Design review of a nanobody against SsaM

The nanobody covered a largely hydrophobic surface of the bacterial secretion system apparatus protein SsaM, made up of one face of a helix, the loop after it and the edge of a strand. All structures here were predicted, and each binding outcome was computed from the modelled interface rather than measured.

Target sequence: MDWDLITERNIQLFIQLAGLAERPLATNMFWRQGQYETYLNYHNGRIHLCQILKQTFLDEELLFKALANWKPAAFQGIPQRLFLLRDGLAMSCSPPLSSSAELWLRLHHRQIKFLESQCVHG

Starting nanobody, numbered sequentially rather than by an antibody scheme: EVQLVESGGGLVQPGRSLTLSCAASGSTSSTDLEGWYRQAPGKQRELVAAIYRSKTYYADSVKGRFTISRDNAKNSIYLQMNSLRPEDTALYYCARIPLEDLDKTYWGQGTQVTVSS

At the start, binder residues L33 in CDR1 and A50, Y52, K55 and Y57 in CDR2 gathered around F64 on the target helix, while framework residues Y37 and L47 met target L67 and A68. CDR3 reached across to target W70, P79, Q80 and L82. Each mutant was made from the template, meaning the best design so far, and compared with it.

1. L to W at position 33, in CDR1, made predicted binding weaker. The leucine had rested against target L63, F64 and L67, whereas the mutant could not be placed reliably. The indole may have been too bulky for that space, and the template kept L33.

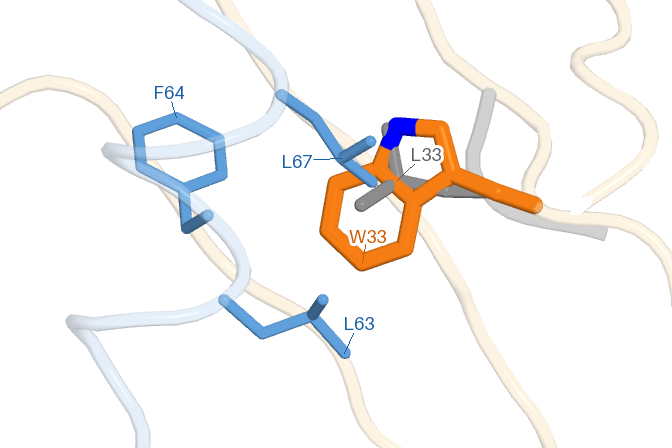
L to W at position 33, with the old side chain in gray, the new one in orange and target L63, F64 and L67 in blue. Only one of the repeated predictions is pictured each time, with dashes for its possible hydrogen bonds; only those that persist from model to model count as bonds in the text.

2. With Y to R at position 57 in CDR2 and E to Q at position 100 in CDR3, predicted affinity fell sharply. Binder Y57 had lain against target E61 and F64, while E100 only grazed target Q80 and R81. No dependable complex emerged. Losing an aromatic partner for F64 was a plausible cause, though the mutations were not separated.

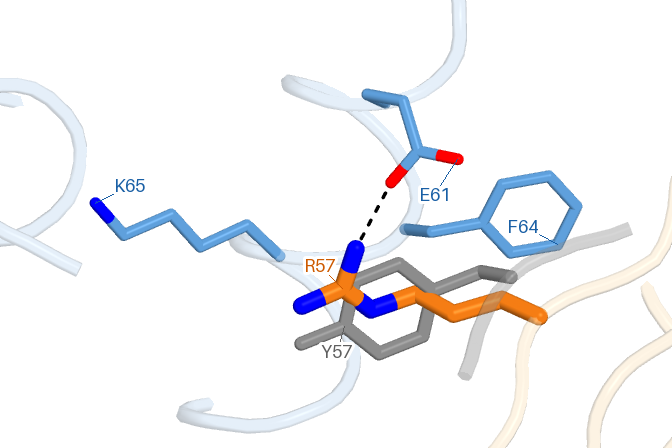
Y to R at position 57, beside target E61, F64 and K65.

3. K to Y at position 55 in CDR2 and D to F at position 103 in CDR3 were together expected to reduce affinity. Binder K55 had contacted target E60 and F64, and binder D103 had touched target P79. The mutant's placement was uncertain, leaving no contacts to explain the result.

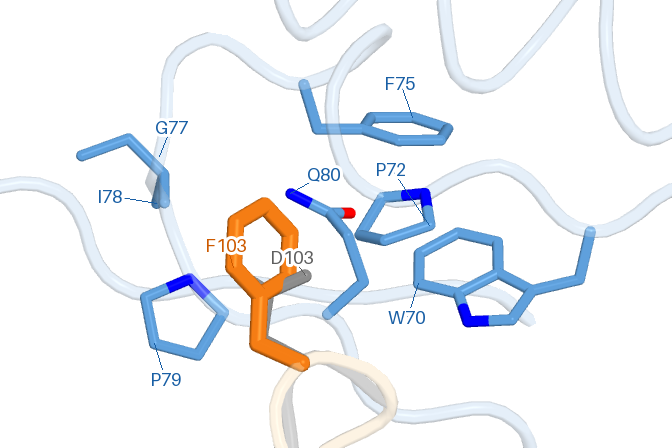
D to F at position 103, with target residues including W70, P72, P79 and Q80.

4. The mutant with L to V at position 33 and Y to W at position 52 was predicted to bind better. The valine retained only target L67, while W52 kept the tyrosine's contacts with target L63 and F64 and also reached L84. Binder I97 and L99 replaced L102 against target L67. A larger ring and a smaller aliphatic residue may have shared this hydrophobic patch more comfortably. Both mutations entered the template.

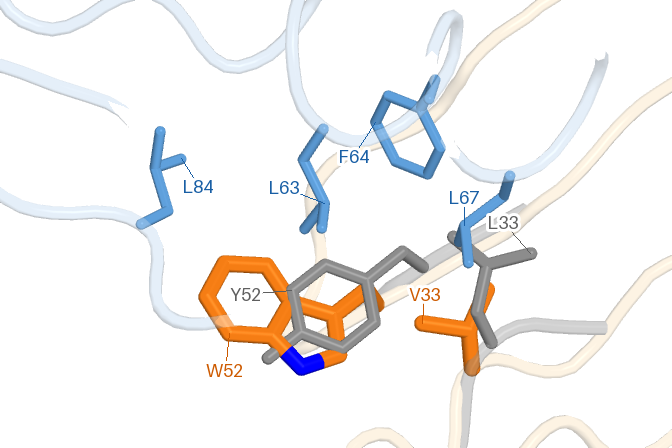
Y to W at position 52 and L to V at position 33, with target L63, F64, L67 and L84.

5. After K to Y at position 104, in CDR3, the modelled interaction got weaker. Neither residue touched the target consistently. Elsewhere, binder W52 gained contact with target E60, and the E100 backbone formed a hydrogen bond to target R81, so the contacts did not account for the loss.

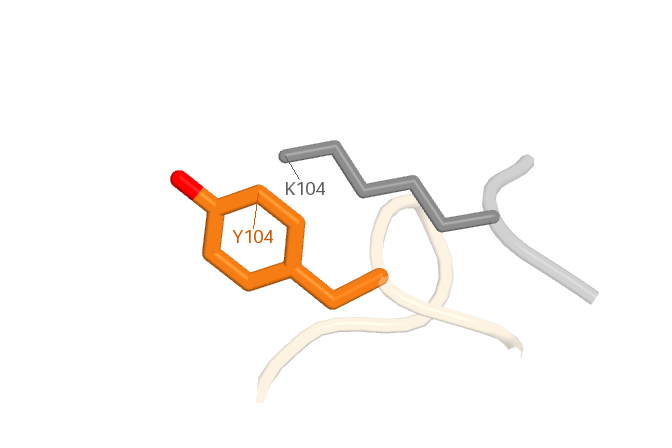
K to Y at position 104, with no target residue near enough to draw.

6. D to F at position 101 and L to F at position 102, both in CDR3, gave weaker predicted binding. Position 101 exchanged target P79 for R81. F102 still touched target W70 and L82 and added L67, but lacked the leucine's backbone hydrogen bond to W70, and binder L99 left L67. The added rings may have disturbed how the loop sat.

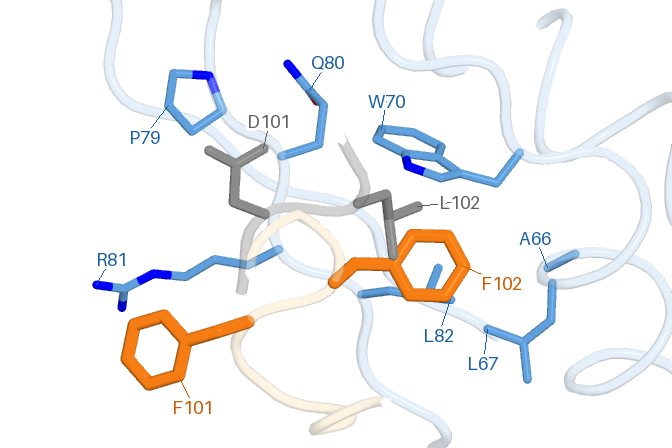
L to F at position 102 and D to F at position 101, with target L67, W70, P79, R81 and L82.

7. V to I at position 33, paired with E to A at position 100, was expected to reduce affinity. The isoleucine reached target L63 as well as L67, but the alanine only brushed target R81, L82 and F83, where the glutamate had leaned on R81. Binder L99 lost target L67 and its backbone hydrogen bond with L82, which perhaps outweighed the gains on the helix.

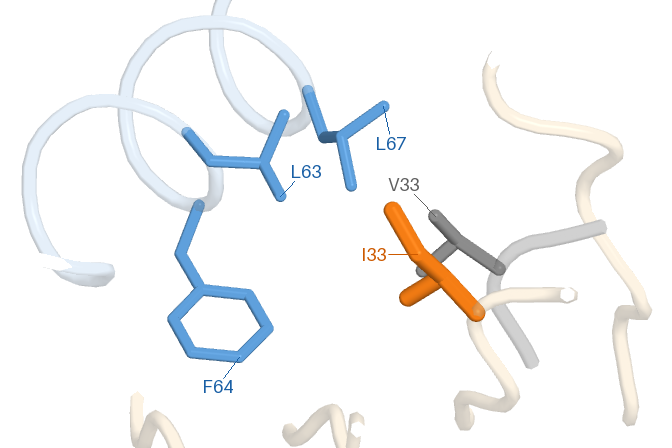
V to I at position 33, beside target L63, F64 and L67.

8. With Y to T at position 57 and L to F at position 99, predicted affinity fell. T57 still met target F64, and F99 still met target L63 and L67. However, the backbone hydrogen bond from position 99 to target L82 disappeared, and binder W52 lost target L63. The phenylalanine may have displaced its neighbours, at a cost that new contacts elsewhere did not repay.

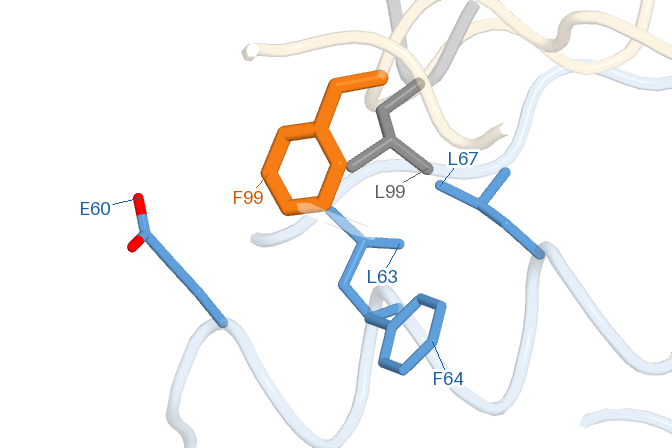
L to F at position 99, with the old binder laid onto the new pose and target E60, L63, F64 and L67 drawn.

9. V to F at position 33 and D to V at position 101 produced a mutant predicted to bind much worse. Binder V33 had touched target L67 and binder D101 target P79, and no trustworthy arrangement replaced them. Crowding at position 33 would fit the earlier tryptophan result, although the second mutation could also have contributed.

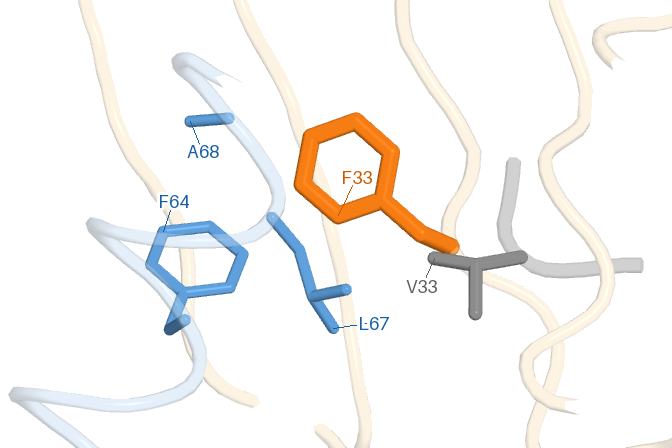
V to F at position 33, near target F64, L67 and A68.

10. With I to T at position 97 and D to S at position 103, both in CDR3, predicted affinity rose. The nanobody shifted on the target. T97 only skimmed target L67, where the isoleucine had packed, and position 103 moved from target P72 to W70 and R81. Binder V33, L47 and W52 gained helix contacts, while L99 lost target L67 and its backbone bond with L82, and L102 lost target W70. The smaller side chains may have let CDR3 settle differently. Both were carried forward.

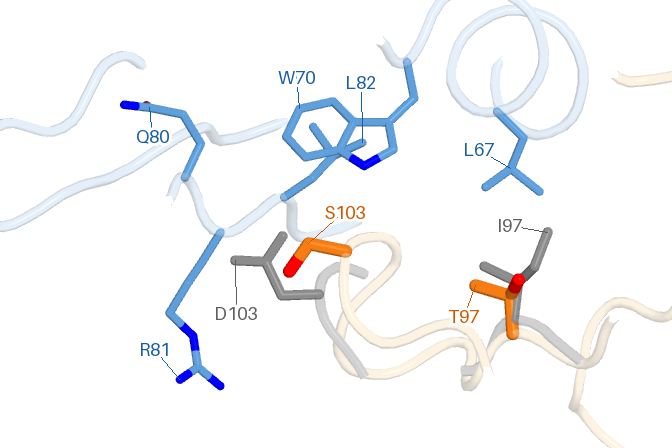
D to S at position 103 and I to T at position 97, with the old binder laid onto the new pose beside target L67, W70, R81 and L82.

11. S to R at position 103 made the modelled interaction much weaker. The arginine touched target W70 and R81, as the serine had, but brought its positive charge close to that of R81. Repulsion was the likely cause, and the template kept the serine.

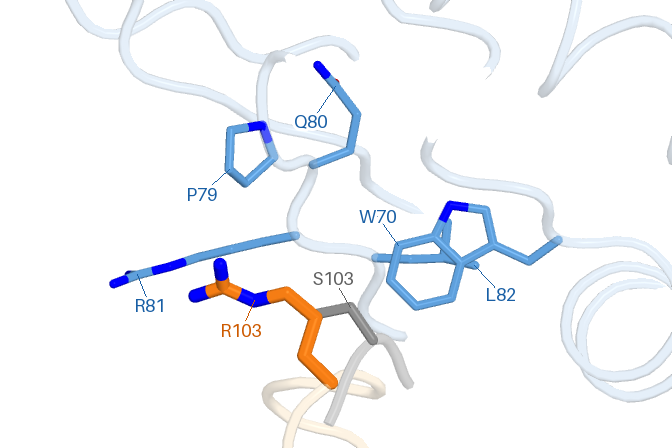
S to R at position 103, with target W70, Q80, R81 and L82.

12. E to P at position 100 was expected to enhance affinity. The glutamate had made only glancing contact with target F83, whereas P100 formed a backbone hydrogen bond with target L84. Binder S103 also gained a hydrogen bond to the backbone of target L82, though L99 left target L63. Proline restricts backbone rotation and probably held CDR3 in a shape suited to the strand. This mutant became the template.

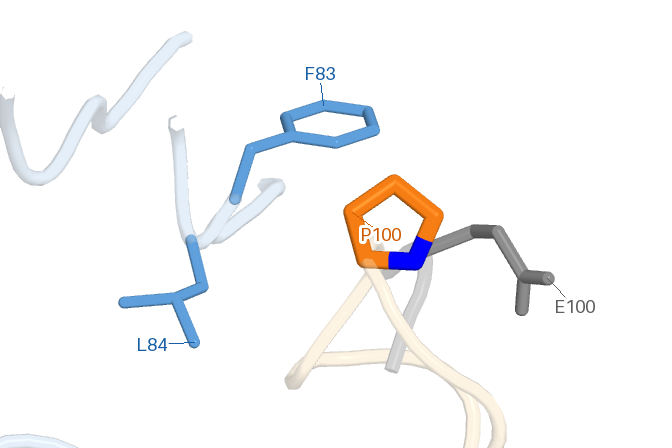
E to P at position 100, beside target F83 and L84.

13. After D to Y at position 101, predicted binding was weaker. The aspartate had formed a salt bridge with target R81 and rested on F83, while the neutral tyrosine merely lay against R81. The backbone bond of binder P100 moved from target L84 to L82, and binder V33 and L102 lost target L63. The charge pair may have helped keep the loop in register.

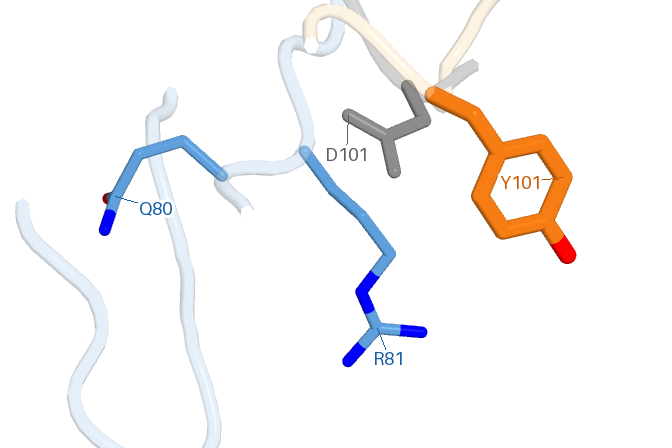
D to Y at position 101, with the old binder laid onto the new pose near target Q80 and R81.

14. With V to Y at position 33 and P to F at position 100, predicted affinity fell steeply. The valine had sat against target L63 and L67, and the proline had bonded to the backbone of target L84. The mutant had no reliable binding position. Since the mutations altered residues facing both helix and strand, either could have been responsible.

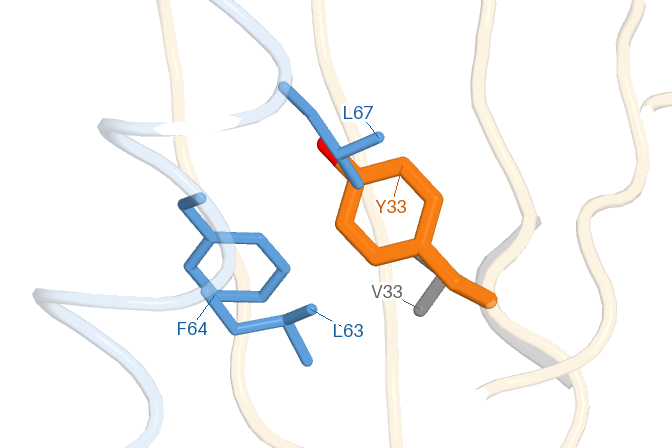
V to Y at position 33, with the mutant laid onto the earlier design's pose beside target L63, F64 and L67.

15. P to V at position 100, on its own, made predicted binding much weaker. The valine scarcely reached target F83, and the backbone bond with target L84 was gone. Binder D101 also lost target F83, and S103 lost its hydrogen bond to target L82. Because valine is similarly small and nonpolar, the result suggested that the proline's backbone constraint was what mattered.

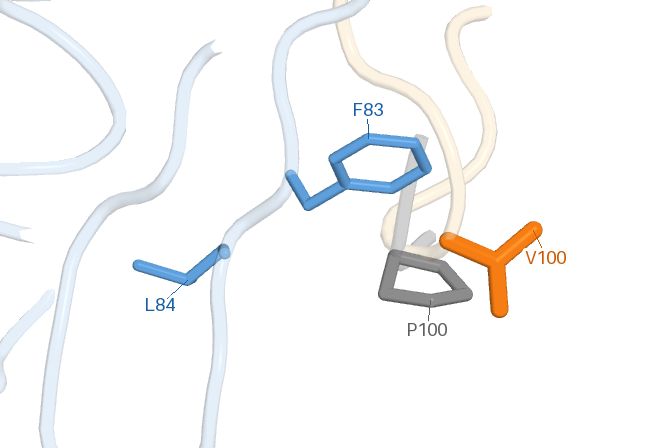
P to V at position 100, beside target F83 and L84.

16. Y to W at position 57 together with L to W at position 102 was expected to reduce affinity greatly. W57 added target A68 to its F64 contact, and W102 added target A66 and W70 to L63, L67 and L82. Yet binder positions 102 and 103 both lost their hydrogen bonds to the L82 backbone, and S103 left W70. Broader packing apparently could not replace pairing with the strand.

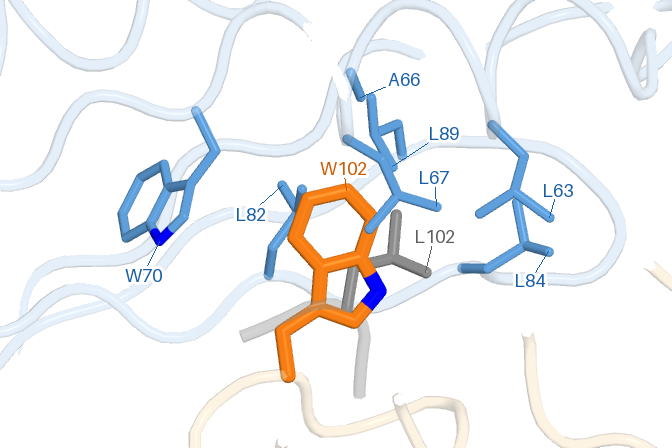
L to W at position 102, among target L63, A66, L67, W70 and L82.

17. The mutant carrying V to D at position 33 and S to Q at position 103 was predicted to bind far worse. V33 had covered target L63 and L67, and S103 had fitted against target W70, R81 and L82. The new complex was too uncertain to interpret. A carboxylate among leucines would be costly to bury, and glutamine may have been too long for the serine's place.

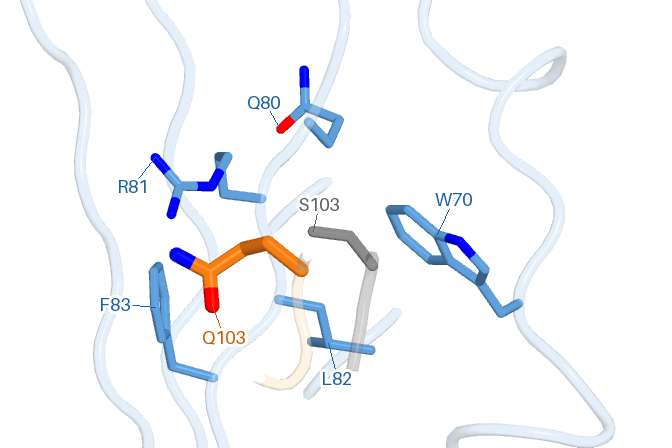
S to Q at position 103, with the mutant laid onto the earlier design's pose near target W70, R81 and L82.

18. With V to Y at position 33 as the only mutation, the modelled interaction got much weaker. The tyrosine kept target L67 but traded L63 for F64. Binder L47 lost target L67, although P100 gained target F83. The tyrosine was thus enough for a large predicted loss, probably because its ring changed how the nanobody sat on the helix.

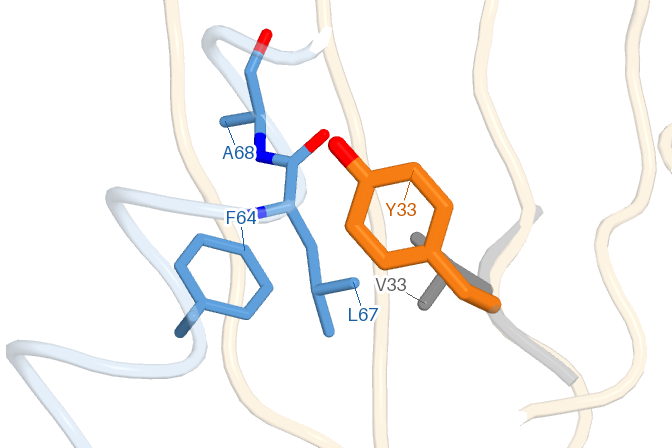
V to Y at position 33, with the old binder laid onto the new pose beside target F64, L67 and A68.

The best design was mutant 12, which was predicted to bind far better than the starting nanobody. It carried V33 and W52 from mutant 4, T97 and S103 from mutant 10, and its own P100.

Final sequence: EVQLVESGGGLVQPGRSLTLSCAASGSTSSTDVEGWYRQAPGKQRELVAAIWRSKTYYADSVKGRFTISRDNAKNSIYLQMNSLRPEDTALYYCARTPLPDLSKTYWGQGTQVTVSS

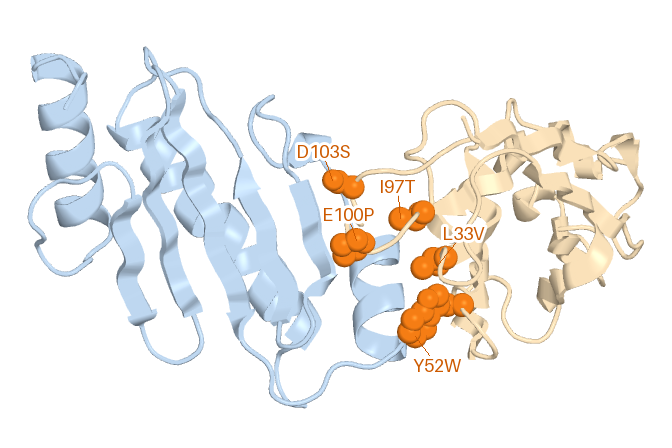
The whole final complex, with the target in pale blue, the binder in pale orange and side chains that differ from the start as orange spheres.

On the target helix, the predictions favored close hydrophobic cover of L63, F64, L67 and A68. Binder A50, W52, K55 and Y57 surrounded F64, framework L47 covered L67 and A68, and a compact valine at position 33 lay against L63 and L67. V33 and W52 arrived together, as did T97 and S103, so the gain from each pair could not be assigned to one member.

Along the target strand, the predictions favored a CDR3 shaped to hydrogen bond with the backbone of L82 and L84. In the binder, that meant proline at 100, aspartate at 101 to pair with target R81, leucine at 102 to span helix and strand, and a small neutral hydrogen bond donor such as serine at 103. They disfavored aromatic bulk at 33, positive charge at 103 and replacement of P100 or D101. Mutants with larger rings at 99 or 102 also fared worse, though always alongside a second mutation, and each gave up a backbone hydrogen bond to the target.